Designing a minibinder for a phage tail assembly chaperone

The target is the phage tail assembly chaperone protein of an uncultured Caudovirales phage.

Target sequence: MNIIFGKENIKQDNKYIVLELDTIRFQPTNKKVTAYCVVEQVPILDMPKVDSMRSLHENLLINYRKRDWNFCEQALEHLQGFWGSELDTYYSDLRTRIETYQEKAPEGEWDGCIEKSLSFT

Starting binder: QDYRLKAINALEKFAETLDHKYFLEFKSYLREFKKNAKSKKEYREFLRFLRRKADSINFFKLILQ

Folding the sequences together gives this model.
């Protein structure tokens, strides 16, 4: 398990790479929480490459919110496979969303958040 | 000891409070259920239940990673 919800729950010791994932808006409160992945198995070899790929991931998210789908798809091509299975699941999901959005743009005042209403009653 | 009910309760508390400790509790109980399930089928049926109740494929993927 490598997913942490809320930036305040991330250790500030700089031992691990932490990558932002989705932000979820919960109804009816409209409260938001951001999911983060802690990368446990960092590619051992090349720290300049690791830093470059961290930056690319950050730019993926920036451009996703700008609806720059072409940038996102190019970034995803390079990011897929680099960080490991948990990130690859996220990247595959994001790729699927982008394919949908290329056919029909997100409606209204879309800010990139996942909308969620959770009920087990 | 029904780990499925404990997992559900923890996930509900997470959704209500957004407190990360309840997400950790959910993952712990889900792990215990996986260990104690009668079969892989019983575990997959519970995951299908969670998917239906999560009402979103994206959220379901996040909580099961």
């Amino acid at each position: 398990m490598n997913i942490i919800f809320g930036k305040e729950n991330i250790k500030q010791d700089n031992k691990y790479i932490v990558l932002e994932l989705d932000t979820i808006r919960f109804q009816p409160t409209n409260k938001k929480v951001t999911a983060y992945c802690v990368v446990e198995q960092v590619p051992i070899l090349d720290m300049p490459k690791v830093d470059s790929m961290r930056s690319l991931h950050e730019n993926l998210l920036i451009n996703y919110r700008k609806r720059d789908w072409n940038f996102c798809e190019q970034a995803l091509e390079h990011l897929q496979g680099f960080w490991g299975s948990e990130l690859d699941t996220y990247y595959s999901d994001l790729r699927t969303r982008i394919e949908t959005y290329q056919e029909k743009a997100p409606e209204g005042e879309w800010d990139g958040c996942i909308e969620k209403s959770l009920s087990f009653t | 000891q029904d780990y499925r009910l404990k997992a559900i309760n923890a996930l509900e508390k997470f959704a209500e409070t957004l407190d990360h400790k309840y997400f950790l509790e959910f993952k712990s109980y889900l792990r215990e259920f996986k260990k104690n399930a009668k079969s892989k089928k019983e575990y997959r049926e519970f995951l299908r239940f969670l998917r239906r109740k999560a009402d979103s494929i994206n959220f379901f993927k996040l909580i099961l990673q």

All structures and binding effects here are computer predictions, not measurements.

1. Q: Should I prioritize swapping the binder's phenylalanine 14 to lysine? A: No, predicted binding falls. Phe14, in helix 1, rests against target Phe5, and with lysine the binder has no reliable placement. A charged chain is probably a poor substitute for a ring beside this hydrophobic residue.

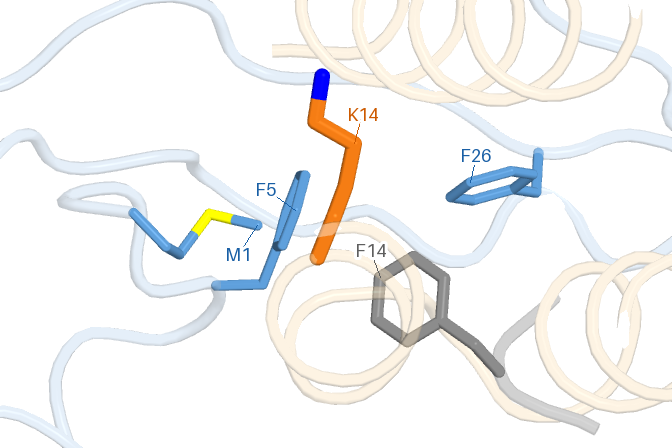
Phenylalanine 14 to lysine, overlaid on the earlier pose near target Phe5 and Phe26, with the old side chain gray, the new orange and target residues blue. Only one of the repeated predictions is pictured each time, with dashes for its possible hydrogen bonds; the discussion ignores those that don't recur across predictions.

2. Q: What is the expected outcome of alanine 15 to valine? A: Probably improved binding, so this becomes the best design so far. Ala15 in helix 1 touches target Leu118; valine also reaches target Phe26, plausibly filling hydrophobic space. Elsewhere, binder Asp55 gains hydrogen bonds to target Ser117, while binder Ala54 loses one to target Lys116.

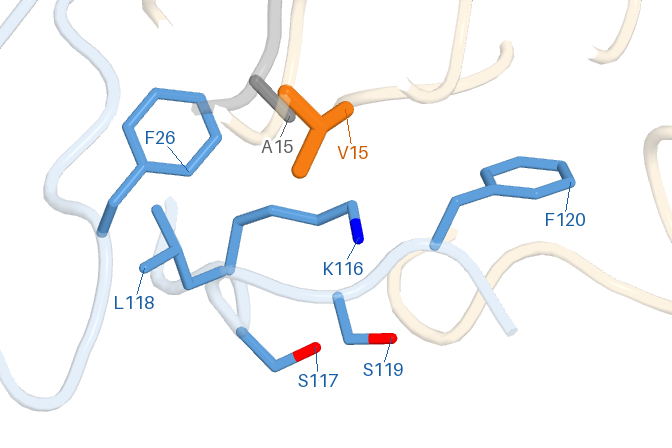
Alanine 15 to valine, with target Phe26 and Leu118.

3. Q: Does glutamate 16 to aspartate, with phenylalanine 59 to tyrosine, raise, lower or preserve binding? A: The pair lowers predicted binding. Asp16 gains a backbone hydrogen bond to target Lys31. In helix 4, Tyr59 keeps target Ile24 and hydrogen-bonds to target Asp22, but leaves target Lys116 as the binder shifts. New hydrogen bonds need not mean a better fit, and neither swap is kept.

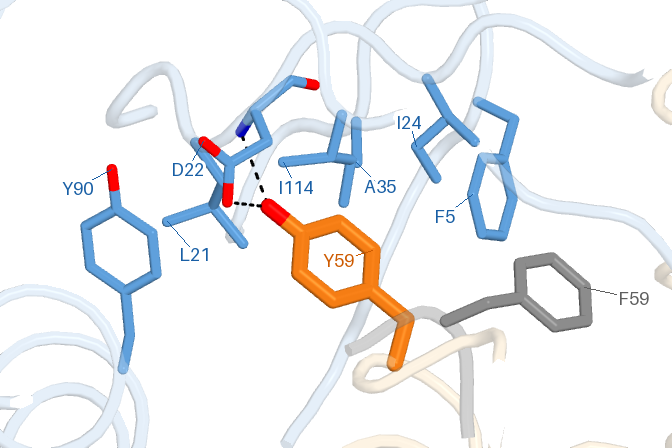
Phenylalanine 59 to tyrosine, with target Asp22, Ile24 and Ala35.

4. Q: What happens to binding with leucine 62 to isoleucine? A: It likely drops sharply. Leu62 in helix 4 nestles against target Phe5 and Leu21, whereas the variant's position is uncertain. Both side chains are hydrophobic and equal in size, so isoleucine's branching near the backbone may be the difficulty.

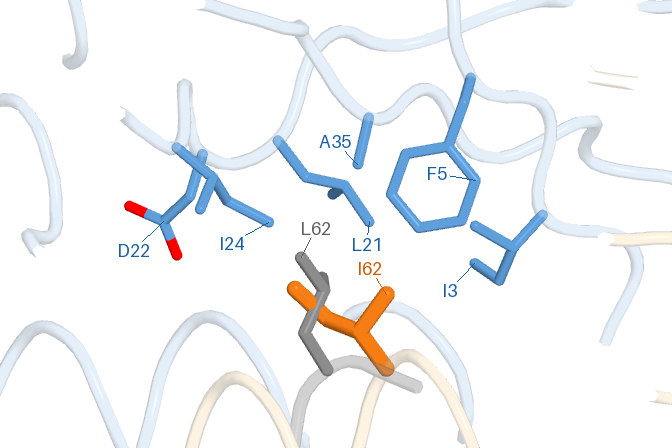
Leucine 62 to isoleucine, with target Phe5 and Leu21.

5. Q: If I drop leucine 62 to arginine from the panel, do I miss a better binder? A: No, predicted binding declines steeply. No dependable arrangement of the complex emerges. The hydrophobic patch at target Phe5 and Leu21 presumably accommodates a long, charged side chain poorly.

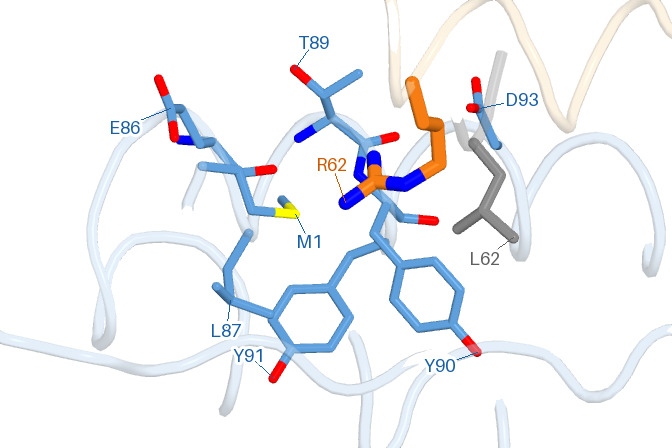
Leucine 62 to arginine, overlaid on the earlier pose near target Glu86, Tyr90 and Asp93.

6. Q: Is leucine 11 to proline, with lysine 53 to tyrosine, worth prioritizing? A: No, predicted binding falls a long way. Leu11 in helix 1 and Lys53 in helix 3 both lean on target Phe120, and the variant cannot be placed with confidence. Proline may disrupt its helix, though this round cannot separate the swaps.

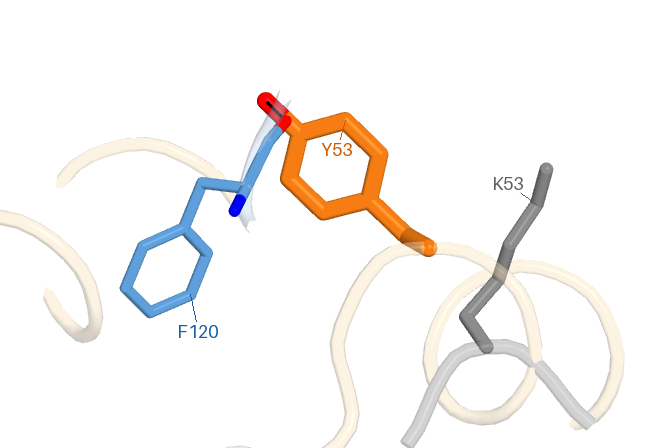
Lysine 53 to tyrosine, with target Phe120.

7. Q: What should I expect from valine 15 to lysine plus phenylalanine 59 to isoleucine? A: Probably diminished binding. Val15 contacts target Phe26 and Leu118, and Phe59 contacts target Ile24 and Lys116. The variant's docking is uncertain; a charge among hydrophobic residues, the missing ring, or both could be responsible.

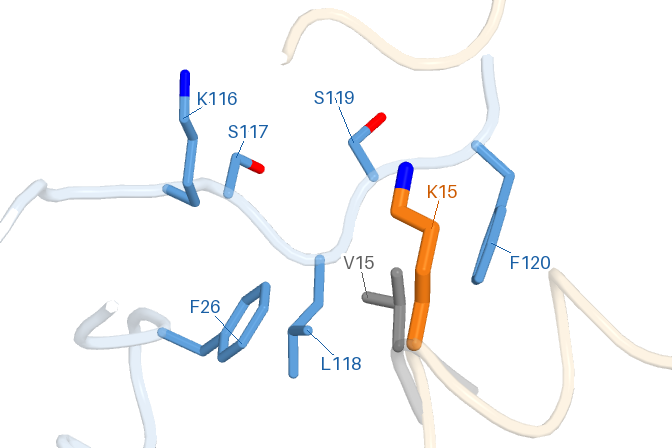
Valine 15 to lysine, with target Phe26 and Leu118.

8. Q: Which way does binding move with glutamate 12 to lysine and phenylalanine 23 to histidine? A: It is predicted to rise, and both swaps join the best design so far. Lys12 keeps target Phe120 but loses target Thr121; His23, in helix 2, keeps target Phe5 but loses target Ile3. Those losses do not explain the gain. New contacts elsewhere may contribute, including binder Leu11 with target Leu118 and a backbone hydrogen bond from binder Glu16 to target Lys31.

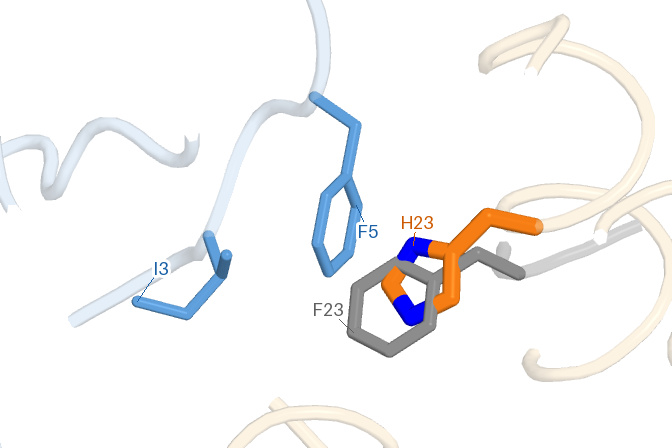
Phenylalanine 23 to histidine, with target Ile3 and Phe5.

9. Q: What happens with leucine 62 to isoleucine on this updated design? A: Binding likely goes down. Here Leu62 spans target Ile3, Phe5 and Ala35, while isoleucine retains only Phe5. The shorter reach supports the idea that shape matters as well as hydrophobicity.

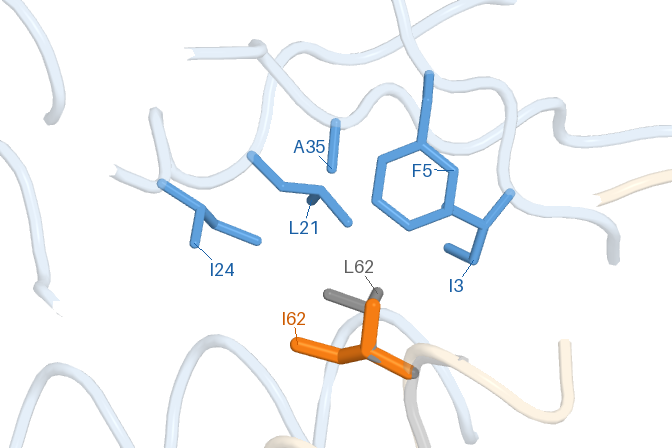
Leucine 62 to isoleucine, with target Ile3, Phe5 and Ala35.

10. Q: Would skipping phenylalanine 14 to isoleucine, paired with glutamine 65 to isoleucine, cost me a better binder? A: No, predicted binding is far weaker. Phe14 lies against target Phe5, while the terminal Gln65 touches target Glu86 and forms a backbone hydrogen bond with target Ile3. The variant finds no convincing position. Losing the ring is a plausible cause, but either swap could contribute.

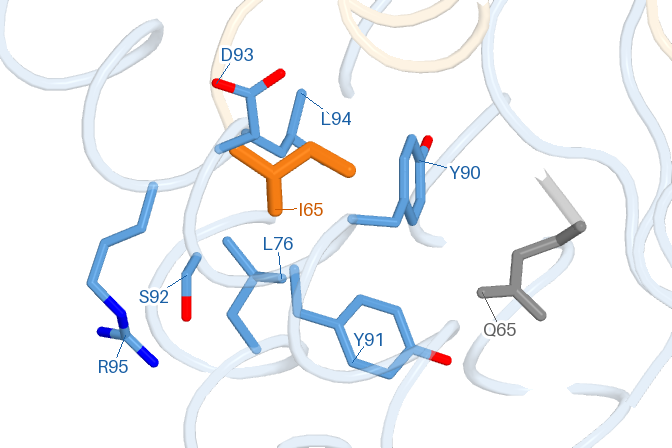
Glutamine 65 to isoleucine, overlaid on the earlier pose near target Tyr90, Asp93 and Leu94.

11. Q: Should phenylalanine 49 to tyrosine be a priority? A: There is no particular reason; predicted binding is about unchanged. Phe49 in helix 3 has no consistent target contact in this design, and tyrosine only grazes target Phe120. The added hydroxyl seems to offer little, so phenylalanine stays.

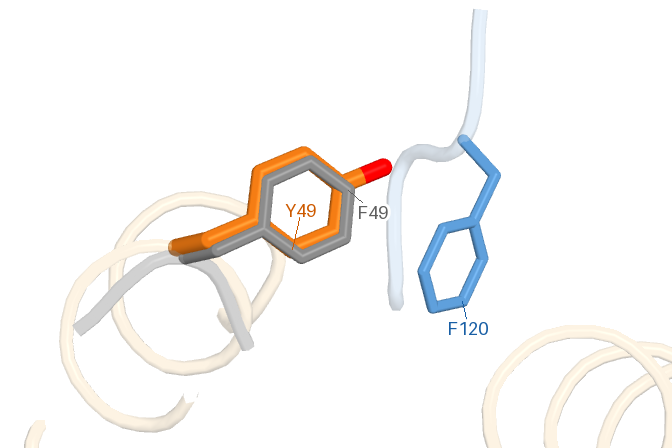
Phenylalanine 49 to tyrosine, with target Phe120.

12. Q: What is expected from lysine 53 to histidine, asparagine 58 to tyrosine and glutamine 65 to asparagine together? A: Probably much improved binding, and all three enter the best design so far. Asn58 in helix 4 meets only target Asp93. Tyr58 trades that hydrogen bond for one to target Asp22 and lies against target Thr89, Tyr90 and Asp93, a mixed surface that may suit a ring with a polar tip. His53 keeps target Phe120 but releases target Ser119. Asn65 retains the backbone bond to target Ile3 and exchanges target Glu86 for Met1. The credit belongs to the three jointly.

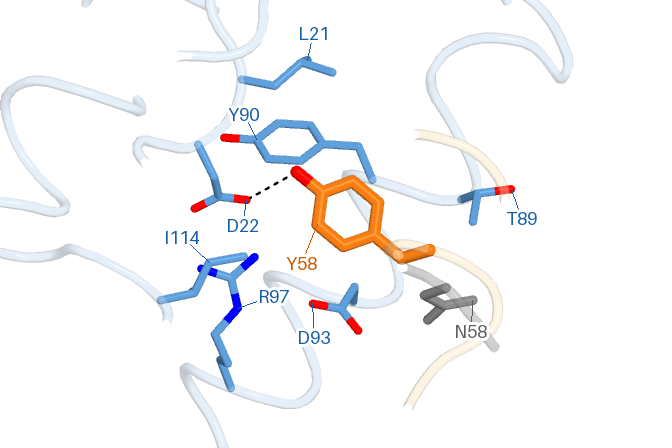
Asparagine 58 to tyrosine, with target Asp22, Thr89, Tyr90 and Asp93.

13. Q: Does asparagine 65 to arginine raise, lower or preserve binding? A: It lowers predicted binding. Arginine keeps the backbone bond to target Ile3 and forms a salt bridge with target Glu86, but gives up target Met1. A charge pair at a flexible chain end may not repay that loss.

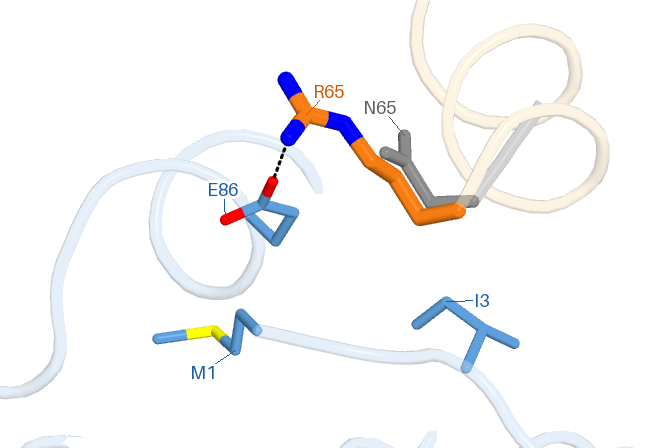
Asparagine 65 to arginine, with target Met1, Ile3 and Glu86.

14. Q: What happens with isoleucine 8 to methionine plus phenylalanine 14 to isoleucine? A: Binding likely falls heavily. Ile8 in helix 1 touches target Phe120, and Phe14 now meets both target Phe5 and Phe26. The variant has no trustworthy placement, as with the earlier swaps at 14. This suggests the ring matters, although Met8 may share the blame.

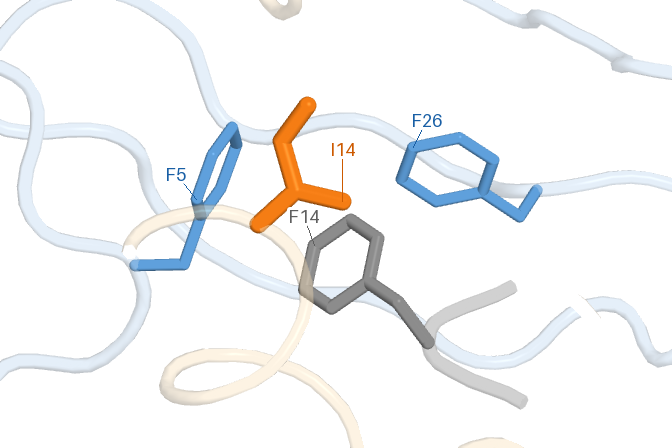
Phenylalanine 14 to isoleucine, overlaid on the earlier pose near target Phe5 and Phe26.

15. Q: If I leave out leucine 62 to lysine, am I missing a better binder? A: No, predicted binding declines greatly. Leu62 sits against target Ile3, whereas lysine merely brushes Ile3, Phe5, Leu21, Ile24 and Ala35 on the target. None of these hydrophobic side chains can balance its charge, which may explain the drop.

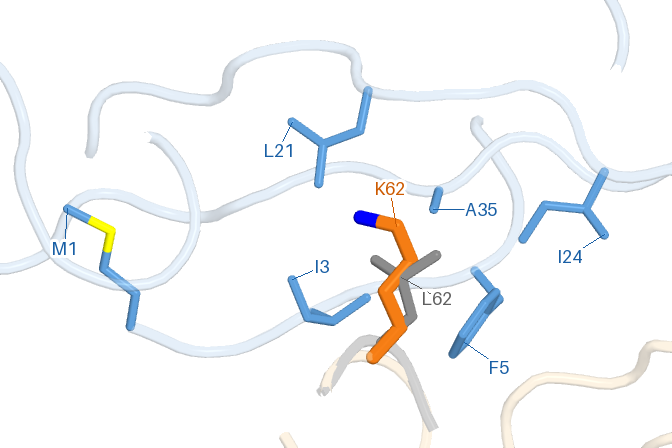
Leucine 62 to lysine, with target Ile3, Phe5, Leu21, Ile24 and Ala35.

16. Q: Should I prioritize phenylalanine 59 to leucine with lysine 61 to glutamate? A: Not especially; predicted binding stays about level. Leu59 preserves the contacts with target Phe26, Lys116 and Leu118, suggesting a ring is not essential there. Glu61, also in helix 4, still touches target Thr89 but loses the hydrogen bond to it and the contact with target Met1. Neither swap is carried forward.

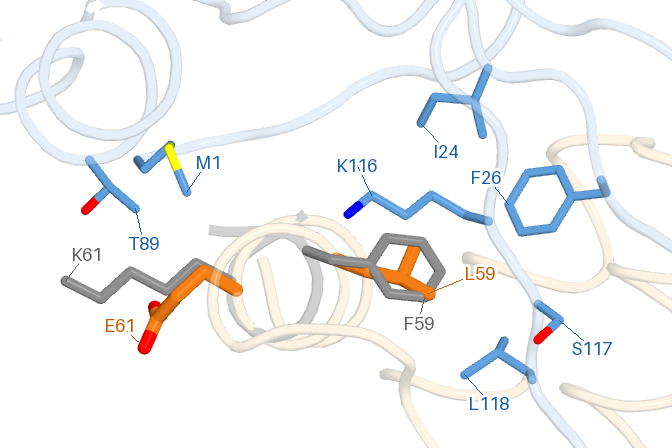
Phenylalanine 59 to leucine and lysine 61 to glutamate, with target Phe26, Thr89, Lys116 and Leu118.

17. Q: What is the expected outcome of histidine 20 to asparagine with phenylalanine 59 to serine? A: Probably weaker binding. Asn20 in helix 2 keeps the hydrogen bond to target Phe5's backbone but loses target Ile4. Ser59 leaves target Phe26 and Leu118 and scarcely reaches Lys116. Both side chains shrink, so lost packing at either could account for the result.

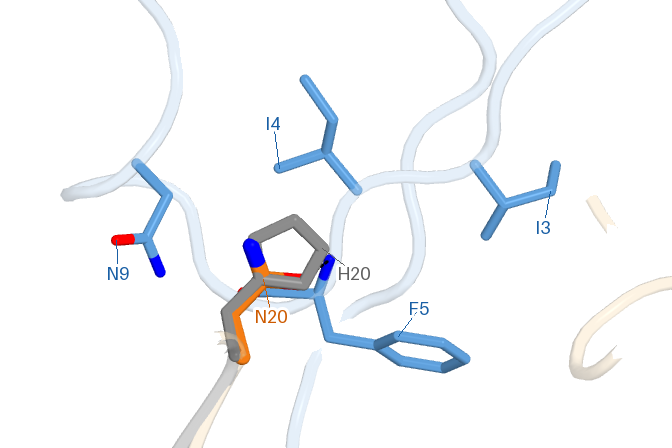
Histidine 20 to asparagine, with target Ile4, Phe5 and Asn9.

The best design overall comes from round 12. It carries Lys12, Val15, His23, His53, Tyr58 and Asn65, has a confidently modelled interface, and is predicted to bind far better than the start.

Final binder: QDYRLKAINALKKFVETLDHKYHLEFKSYLREFKKNAKSKKEYREFLRFLRRHADSIYFFKLILN

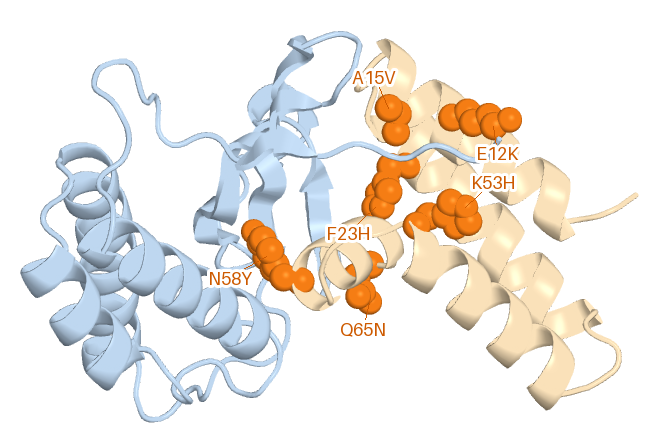
The final complex, with the target pale blue, the binder pale orange and the changed side chains as orange spheres.

For this target, the predictions favor well-fitted hydrophobic side chains: binder Phe14 against target Phe5 and Phe26, Val15 against target Phe26 and Leu118, and Leu62 beside target Ile3. Binder position 59 appears to suit phenylalanine or leucine, while Ile8, Leu11 and Leu50 help surround target Phe120. Polar links complete the modelled interface: binder His20 and Asn65 bond to the target's backbone, and Tyr58, favored alongside His53 and Asn65, reaches target Asp22.

The predictions argue against lysine at binder position 14, isoleucine, arginine or lysine at 62, and arginine at 65. Proline at 11, isoleucine at 14, lysine at 15, and tyrosine, isoleucine or serine at 59 also look unfavorable, though each is tested only in combination. An extra hydrogen bond or salt bridge seems a poor trade when it costs existing packing.